The target is ribosomal protein S6 from the fungus Lasiosphaeria, or possibly one domain of it. Its binding site centres on a helix and the neighbouring strand, where nonpolar side chains lie among lysine and arginine and the strand offers backbone groups for hydrogen bonding. The binder is a 66-residue miniprotein.

Target sequence: MLYEVIGMVRQGNLNEVKELVLIAGKTVLQQGGVIRDIKNWGTFMLPSSASLNQVRHTRAHYFLMRYDASTKTHREVYRELARDPRVIRATGVTLGNNKLETLSKFGPMNWRRMD

Starting binder sequence: QPPSQDLEWFLNILDLDELKEFIELMEFQLEALENSGDDNPEMRKYYESNYKLFMKEYEKKLKEQQ

The two are predicted to dock like this:
Amino acid sequence: MLYEVIGMVRQGNLNEVKELVLIAGKTVLQQGGVIRDIKNWGTFMLPSSASLNQVRHTRAHYFLMRYDASTKTHREVYRELARDPRVIRATGVTLGNNKLETLSKFGPMNWRRMD
Amino acid sequence: QPPSQDLEWFLNILDLDELKEFIELMEFQLEALENSGDDNPEMRKYYESNYKLFMKEYEKKLKEQQ
């Protein structure tokens, strides 16, 4: 199944985005998935300010990944990102059979999801 | 045919060791697919495309190191 994940990472260390994408990418490959896209969207305002480890953030570094994986693998990728102390927020979208409009086509955006 | 892959940014930020690690994972995927006996030409095409992209970048950076 085709999935899309958007990660919102705390600012201050660009290597943190790389490390998170490495972790997620390895999980996808180790479980028999395929990586389609990995995009660096840069820094944008969050839809609403969020607290991470008792620090309030109004901005985040956004990255996007698109990959083919099992539901189990996608849940693991999402869980790894959502639990990571460097990640303010992570959201996942199932793209299905490519009939759904993808968030990656719109470029950098204000993201708000109810999953 | 599915949409194109775009890994340009990610490939550019990886060093040789990181690229090699991903390549080894992809070689394991291809070997496992071959040994499973499941013929899935669509999925095999995607695995091979991933492998080719990472190998191309690995060879480029190895050459630049020399």

All structures and changes in binding described here are computed, not measured. Each trial makes one mutation in the reference, the best design up to that point, beginning with the starting binder.

## Trial 1: position 18

The first mutation is glutamate 18 to phenylalanine, in the binder's second helix, where the glutamate forms a salt bridge with target Lys18. The interface is predicted to become much weaker. No reliable binding arrangement emerges, probably because a neutral ring cannot replace the charge pairing.

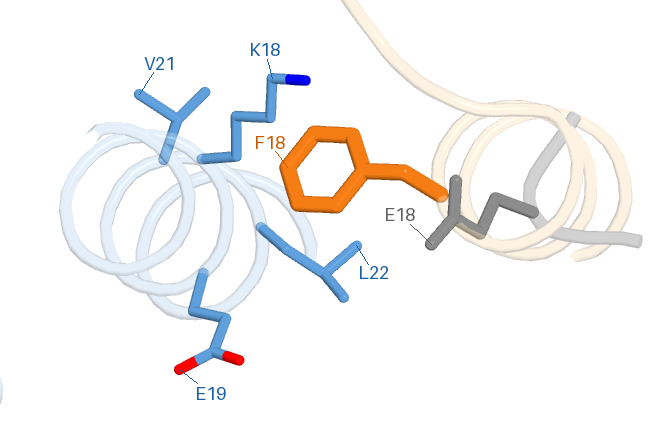
Glutamate 18 to phenylalanine, with the old side chain in gray, the new one in orange, and target Lys18, Glu19, Val21 and Leu22 in blue. Only one of the repeated predictions is pictured each time, with dashes for its possible hydrogen bonds; only those that persist from model to model count as bonds in the text.

## Trial 2: position 50

In the third helix, asparagine 50 to isoleucine replaces a residue that only grazes target Leu29, Val34 and Ile35. The prediction is a poorer binder than the reference. Isoleucine just brushes Ile35, the binder shifts, and its Asp6 loses backbone hydrogen bonds to target Arg36, Asp37 and Ile38. The branched side chain may disturb how the binder sits against the strand.

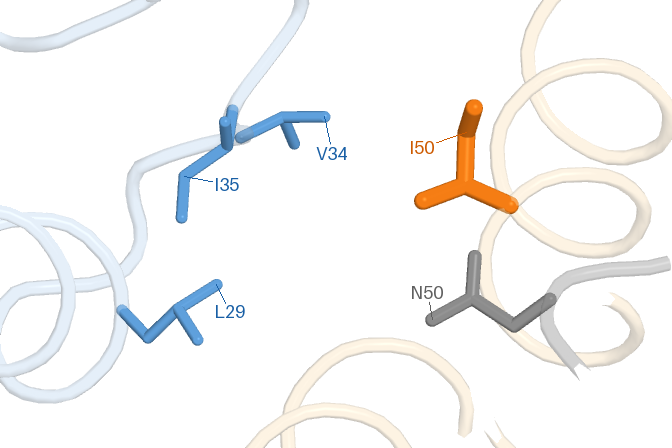
Asparagine 50 to isoleucine, with target Leu29, Val34 and Ile35.

## Trial 3: position 18

Glutamate 18 to leucine puts an aliphatic group in place of the salt-bridge partner of target Lys18. This form is predicted to perform far worse than the reference, and its placement is uncertain. Two differently shaped nonpolar residues now give the same result, which points to the missing carboxylate.

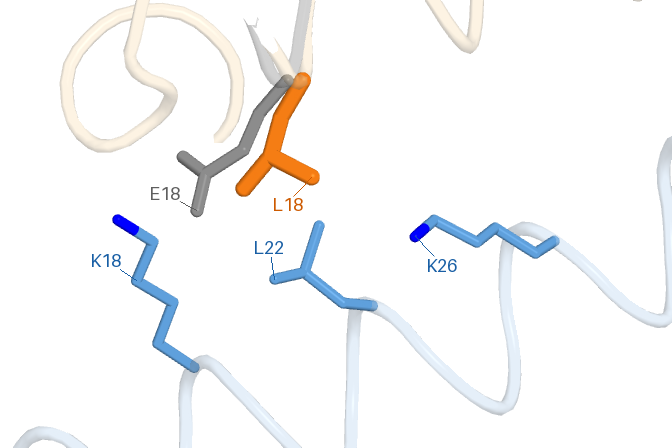
Glutamate 18 to leucine, overlaid on the reference pose, with target Lys18, Leu22 and Lys26.

## Trial 4: position 9

Tryptophan 9 to glutamate alters the first helix, where the indole lies against target Ile38 and Asn40. Carrying this mutation, the binder is expected to bind far worse. Glutamate finds no lasting contact, and binder Asp6 loses its backbone hydrogen bonds to the strand. The broad ring probably both covers Ile38 and steadies the adjacent binder loop.

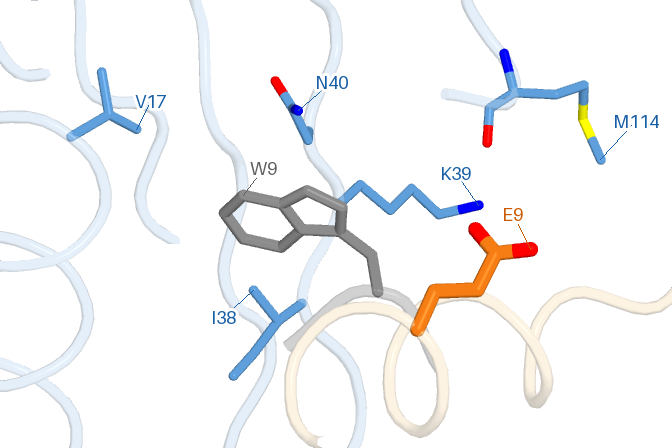
Tryptophan 9 to glutamate, with target residues including Ile38, Lys39 and Asn40.

## Trial 5: position 13

Isoleucine 13 to aspartate changes a first-helix residue that rests against target Lys18 and hydrogen-bonds to it through the backbone. Its notable effect is a severe drop in predicted binding. The model gives no dependable complex. Although aspartate could in principle pair with lysine, nonpolar contact with the lysine's carbon chain seems to matter more here.

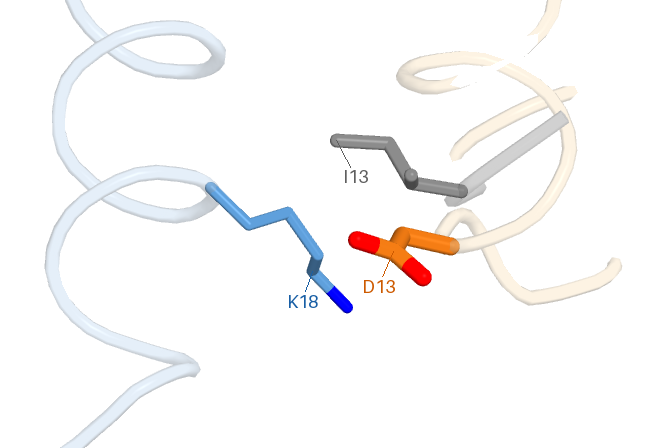
Isoleucine 13 to aspartate, with target Lys18.

## Trial 6: position 25

Leucine 25 to phenylalanine enlarges a second-helix residue that contacts target Lys26, Leu29 and Gln30. Set against the reference, predicted binding is weaker. The ring keeps Lys26 and Gln30 but loses Leu29, suggesting that a larger, flatter group fits this spot less well.

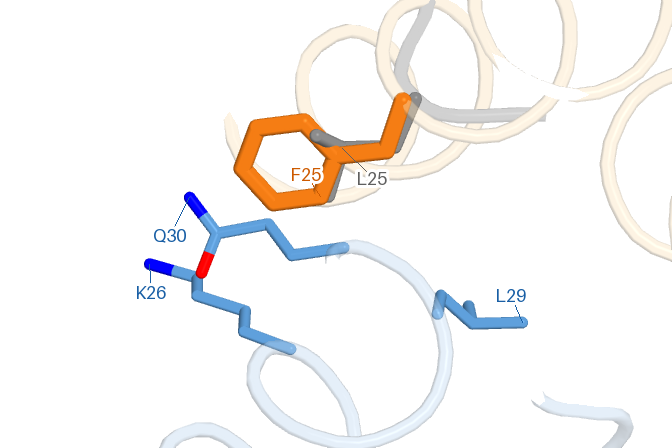
Leucine 25 to phenylalanine, with target Lys26, Leu29 and Gln30.

## Trial 7: position 10

Phenylalanine 10 to histidine exchanges the first-helix ring that sits among target Val21, Leu22 and Ile38. The modelled interface becomes far weaker, with no well-defined docking position. Histidine is aromatic but polar, and burying its nitrogens in this hydrophobic patch is probably costly.

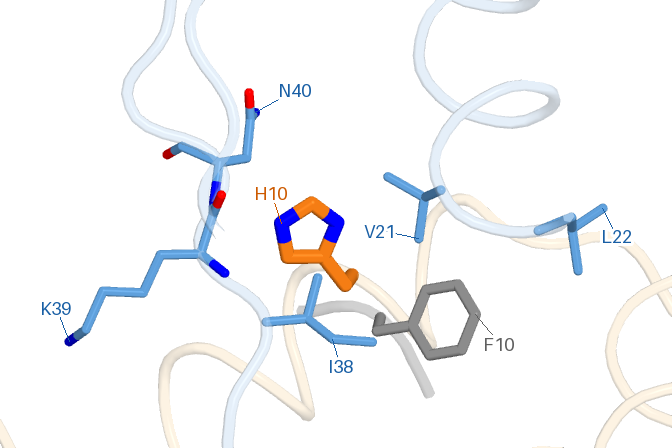
Phenylalanine 10 to histidine, with target residues including Val21, Leu22 and Ile38.

## Trial 8: position 7

In the loop before the first helix, leucine 7 to arginine replaces a residue lying along the target strand from Ile35 to Ile38. The result is predicted to be a much poorer binder. No trustworthy pose is found. A long cation likely suits neither the two target isoleucines nor the nearby Arg36.

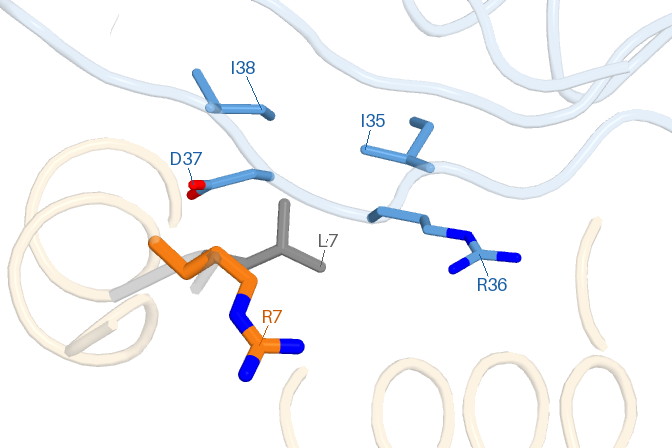
Leucine 7 to arginine, with target Ile35, Arg36, Asp37 and Ile38.

## Trial 9: position 5

Glutamine 5 to glutamate adds a charge to the same loop, where glutamine touches target Arg36 and hydrogen-bonds to the backbone of target Ile35. This form performs worse than the reference in the prediction. Glutamate makes no persistent contact, and binder Asp6 loses its backbone pairing with target Arg36 and Ile38. A carboxylate may prefer solvent to the strand edge, even with an arginine nearby.

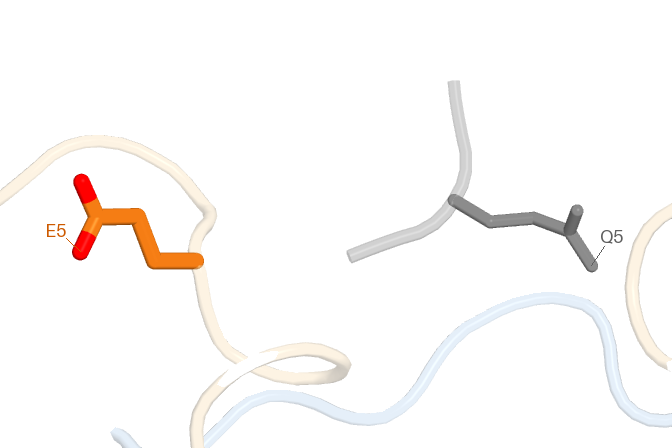
Glutamine 5 to glutamate, with the old binder overlaid on the new pose and no target residue near enough to draw.

## Trial 10: position 25

Leucine 25 to isoleucine moves the branch point of the side chain that meets target Lys26, Leu29 and Gln30. With it, the binder is predicted to bind better, and this design becomes the reference. Isoleucine keeps all three partners. Elsewhere, binder Gln29 gains a hydrogen bond to the backbone of target Gln30, and binder Met43 reaches target Val34. A subtle adjustment of the helix's fit may be responsible.

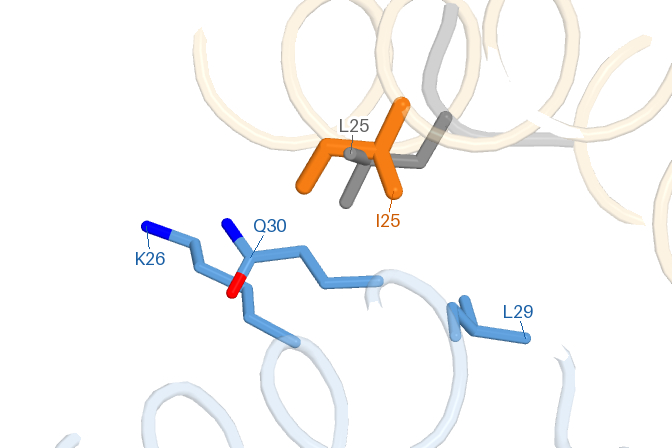
Leucine 25 to isoleucine, with target Lys26, Leu29 and Gln30.

## Trial 11: position 14

Leucine 14 to asparagine falls in the loop between the first two helices, where leucine contacts target Leu22. The mutation deserves attention because it sharply impairs predicted binding. The binder has no settled position on the target, plausibly because an amide cannot maintain the hydrophobic contact.

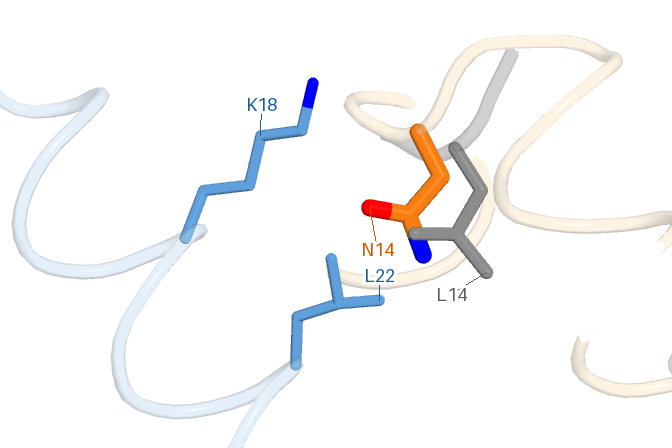
Leucine 14 to asparagine, with target Lys18 and Leu22.

## Trial 12: position 47

Tyrosine 47 to arginine changes a third-helix residue that now touches target Leu29, Gly32, Gly33 and Val34 and hydrogen-bonds to the Leu29 backbone. Predicted binding is about equivalent, and the reference stays. Arginine lies against Val34 and bonds to the Gly32 backbone. A long side chain with a hydrogen-bond donor apparently can stand in for tyrosine.

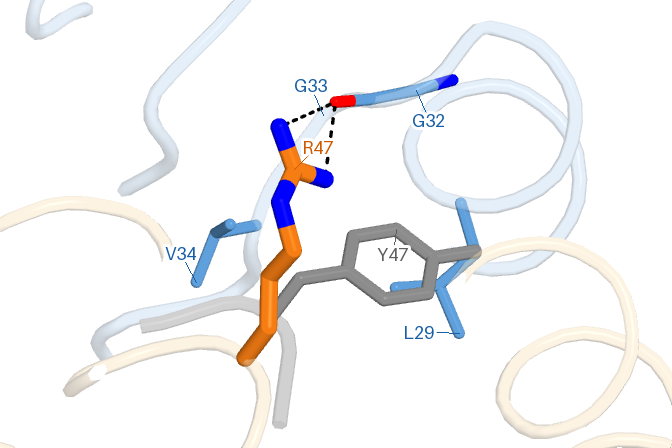
Tyrosine 47 to arginine, with target Leu29, Gly32, Gly33 and Val34.

## Trial 13: position 10

Phenylalanine 10 to leucine removes the ring that contacts target Val21, Leu22 and Ile38. The interface is predicted to become neither stronger nor weaker, so phenylalanine is retained. Leucine keeps only Ile38, while binder Glu18 comes against target Leu22. Taken with the histidine result, this suggests that hydrophobicity counts for more here than aromaticity.

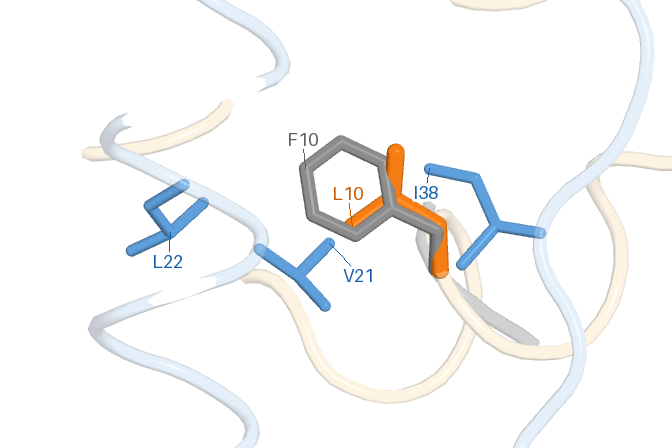
Phenylalanine 10 to leucine, with target Val21, Leu22 and Ile38.

## Trial 14: position 47

Tyrosine 47 to glutamate replaces the ring that spans target Leu29, Gly32, Gly33 and Val34 and bonds to the Leu29 backbone. The prediction is a poorer binder than the reference. Only the Val34 contact remains. Unlike tyrosine and arginine, charged glutamate cannot donate a hydrogen bond to a backbone carbonyl, which may explain the difference.

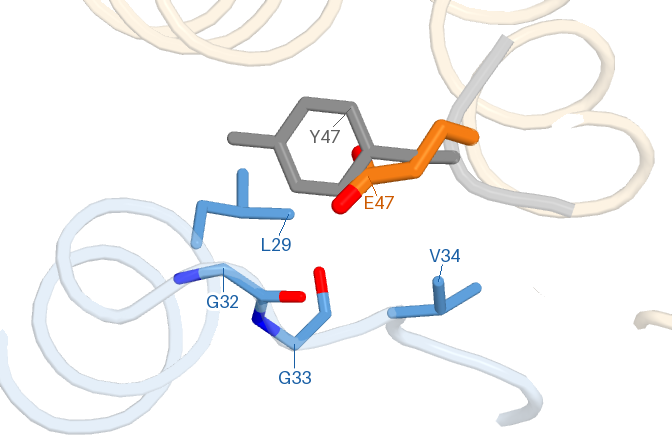
Tyrosine 47 to glutamate, with target Leu29, Gly32, Gly33 and Val34.

## Trial 15: position 22

Phenylalanine 22 to glutamate alters a second-helix residue that covers target Leu22, Gly25, Lys26 and Leu29. This form is computed to perform far worse. Glutamate still touches Leu22 and Lys26 but forms no salt bridge, and binder Ile25 loses contact with Lys26. The ring probably fills the hollow that Gly25 leaves between the two target leucines, a poor place for a charge.

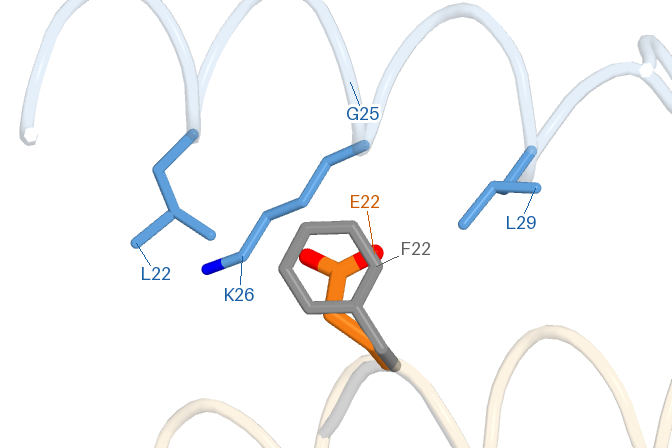
Phenylalanine 22 to glutamate, with the old binder overlaid on the new pose beside target Leu22, Gly25, Lys26 and Leu29.

## Trial 16: position 14

Leucine 14 to lysine places a long, charged residue where leucine meets target Leu22. The binder carrying it is expected to bind far worse, and no credible complex forms in the model. Together with asparagine, lysine suggests that this position needs a nonpolar side chain. Repulsion from target Lys18 may add to the cost.

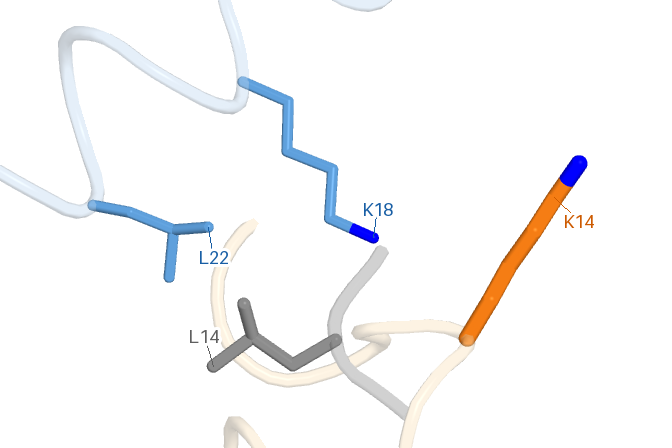
Leucine 14 to lysine, overlaid on the reference pose, with target Lys18 and Leu22.

## Trial 17: position 5

Glutamine 5 to methionine changes a loop residue that, in the current reference, only rests against target Arg36. The mutation is of interest because it improves predicted binding, and it is carried forward. Methionine has the same partner, so the contacts do not explain the gain. Its nonpolar chain may suit the arginine's aliphatic stem better than either glutamine or glutamate.

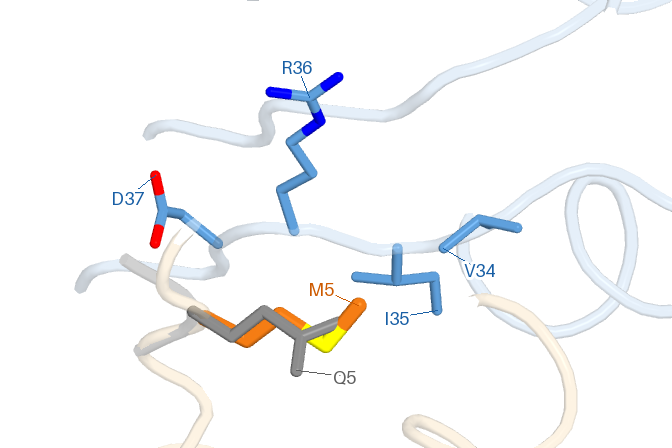
Glutamine 5 to methionine, with the old binder overlaid on the new pose beside target Val34, Ile35, Arg36 and Asp37.

## Trial 18: position 43

Methionine 43 to arginine replaces a third-helix residue in contact with target Val34. Compared with the reference, predicted binding is stronger, and the mutation is kept. Arginine lies against target Phe106 instead, and binder Ala32 meets target Trp111. Binder Gln29 moves its hydrogen bonding from the backbone of target Gln30 to those of Leu29 and Gly33, while binder Tyr47 lets go of Leu29. The gain may come from extending the interface, perhaps with a cation–π interaction at Phe106.

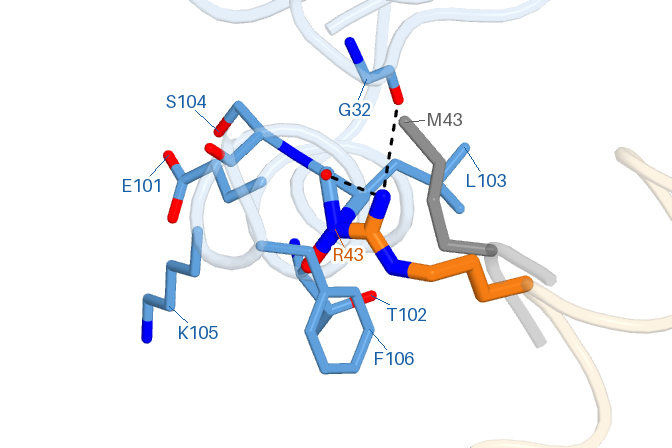
Methionine 43 to arginine, with target residues including Leu103, Ser104, Lys105 and Phe106.

## Trial 19: position 9

Tryptophan 9 to alanine trims away the indole, which now contacts target Ile38, Lys39 and Asn40. The predicted interface becomes much weaker, and the reference stands. The binder shifts, leaving alanine only skimming target Trp111. Binder Met5 leaves target Arg36, and binder Asp6 loses backbone bonds to Arg36 and Asp37, ending up near the like charge of Asp37. Since both alanine and glutamate are costly here, loss of the large ring is the likely common cause.

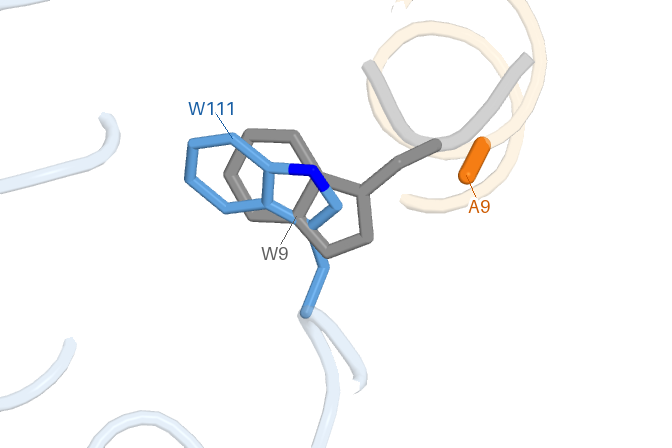
Tryptophan 9 to alanine, with the old binder overlaid on the new pose beside target Trp111.

## What the predictions favor

The best design combines leucine 25 to isoleucine, glutamine 5 to methionine and methionine 43 to arginine. It is predicted to bind far better than the starting binder, and its interface is modelled with confidence.

Final binder sequence: QPPSMDLEWFLNILDLDELKEFIEIMEFQLEALENSGDDNPERRKYYESNYKLFMKEYEKKLKEQQ

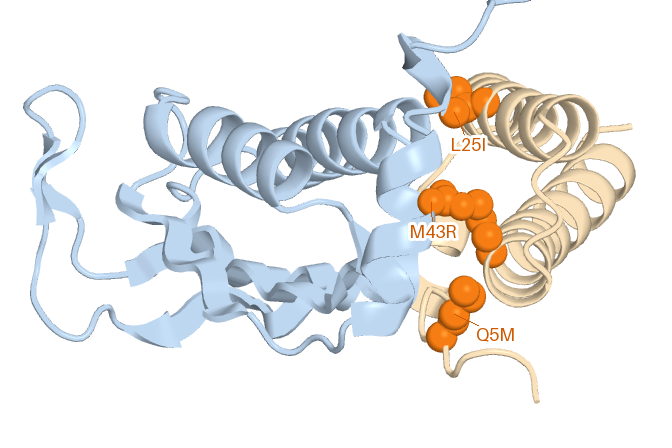
The final complex, with the target in pale blue, the binder in pale orange and the side chains that differ from the start as orange spheres.

Along the target strand from Ile35 to Asn40, the predictions favor nonpolar side chains: methionine at binder position 5, leucine at 7 and tryptophan at 9. Between them, binder Asp6 pairs with the strand's backbone and forms a salt bridge with target Lys39. Asp6 is never mutated, but several designs with weaker predicted binding disrupt its hydrogen bonds.

Against the target helix, they favor a hydrophobic surface made of binder Ile13, Leu14 and Phe22, with phenylalanine or leucine at 10 and isoleucine at 25. Binder Glu18 supplies the charge that complements target Lys18. Farther along, they favor tyrosine or arginine at binder position 47, able to donate a hydrogen bond to the target backbone near Gly32, and arginine at 43, facing target Phe106.

The predictions argue against polar or charged replacements in the hydrophobic contacts, nonpolar residues at binder position 18, alanine at 9, phenylalanine at 25 and isoleucine at 50. They also disfavor adding acids merely because the site carries positive charges: every one introduced, at binder positions 5, 9, 13, 22 and 47, lowers predicted binding.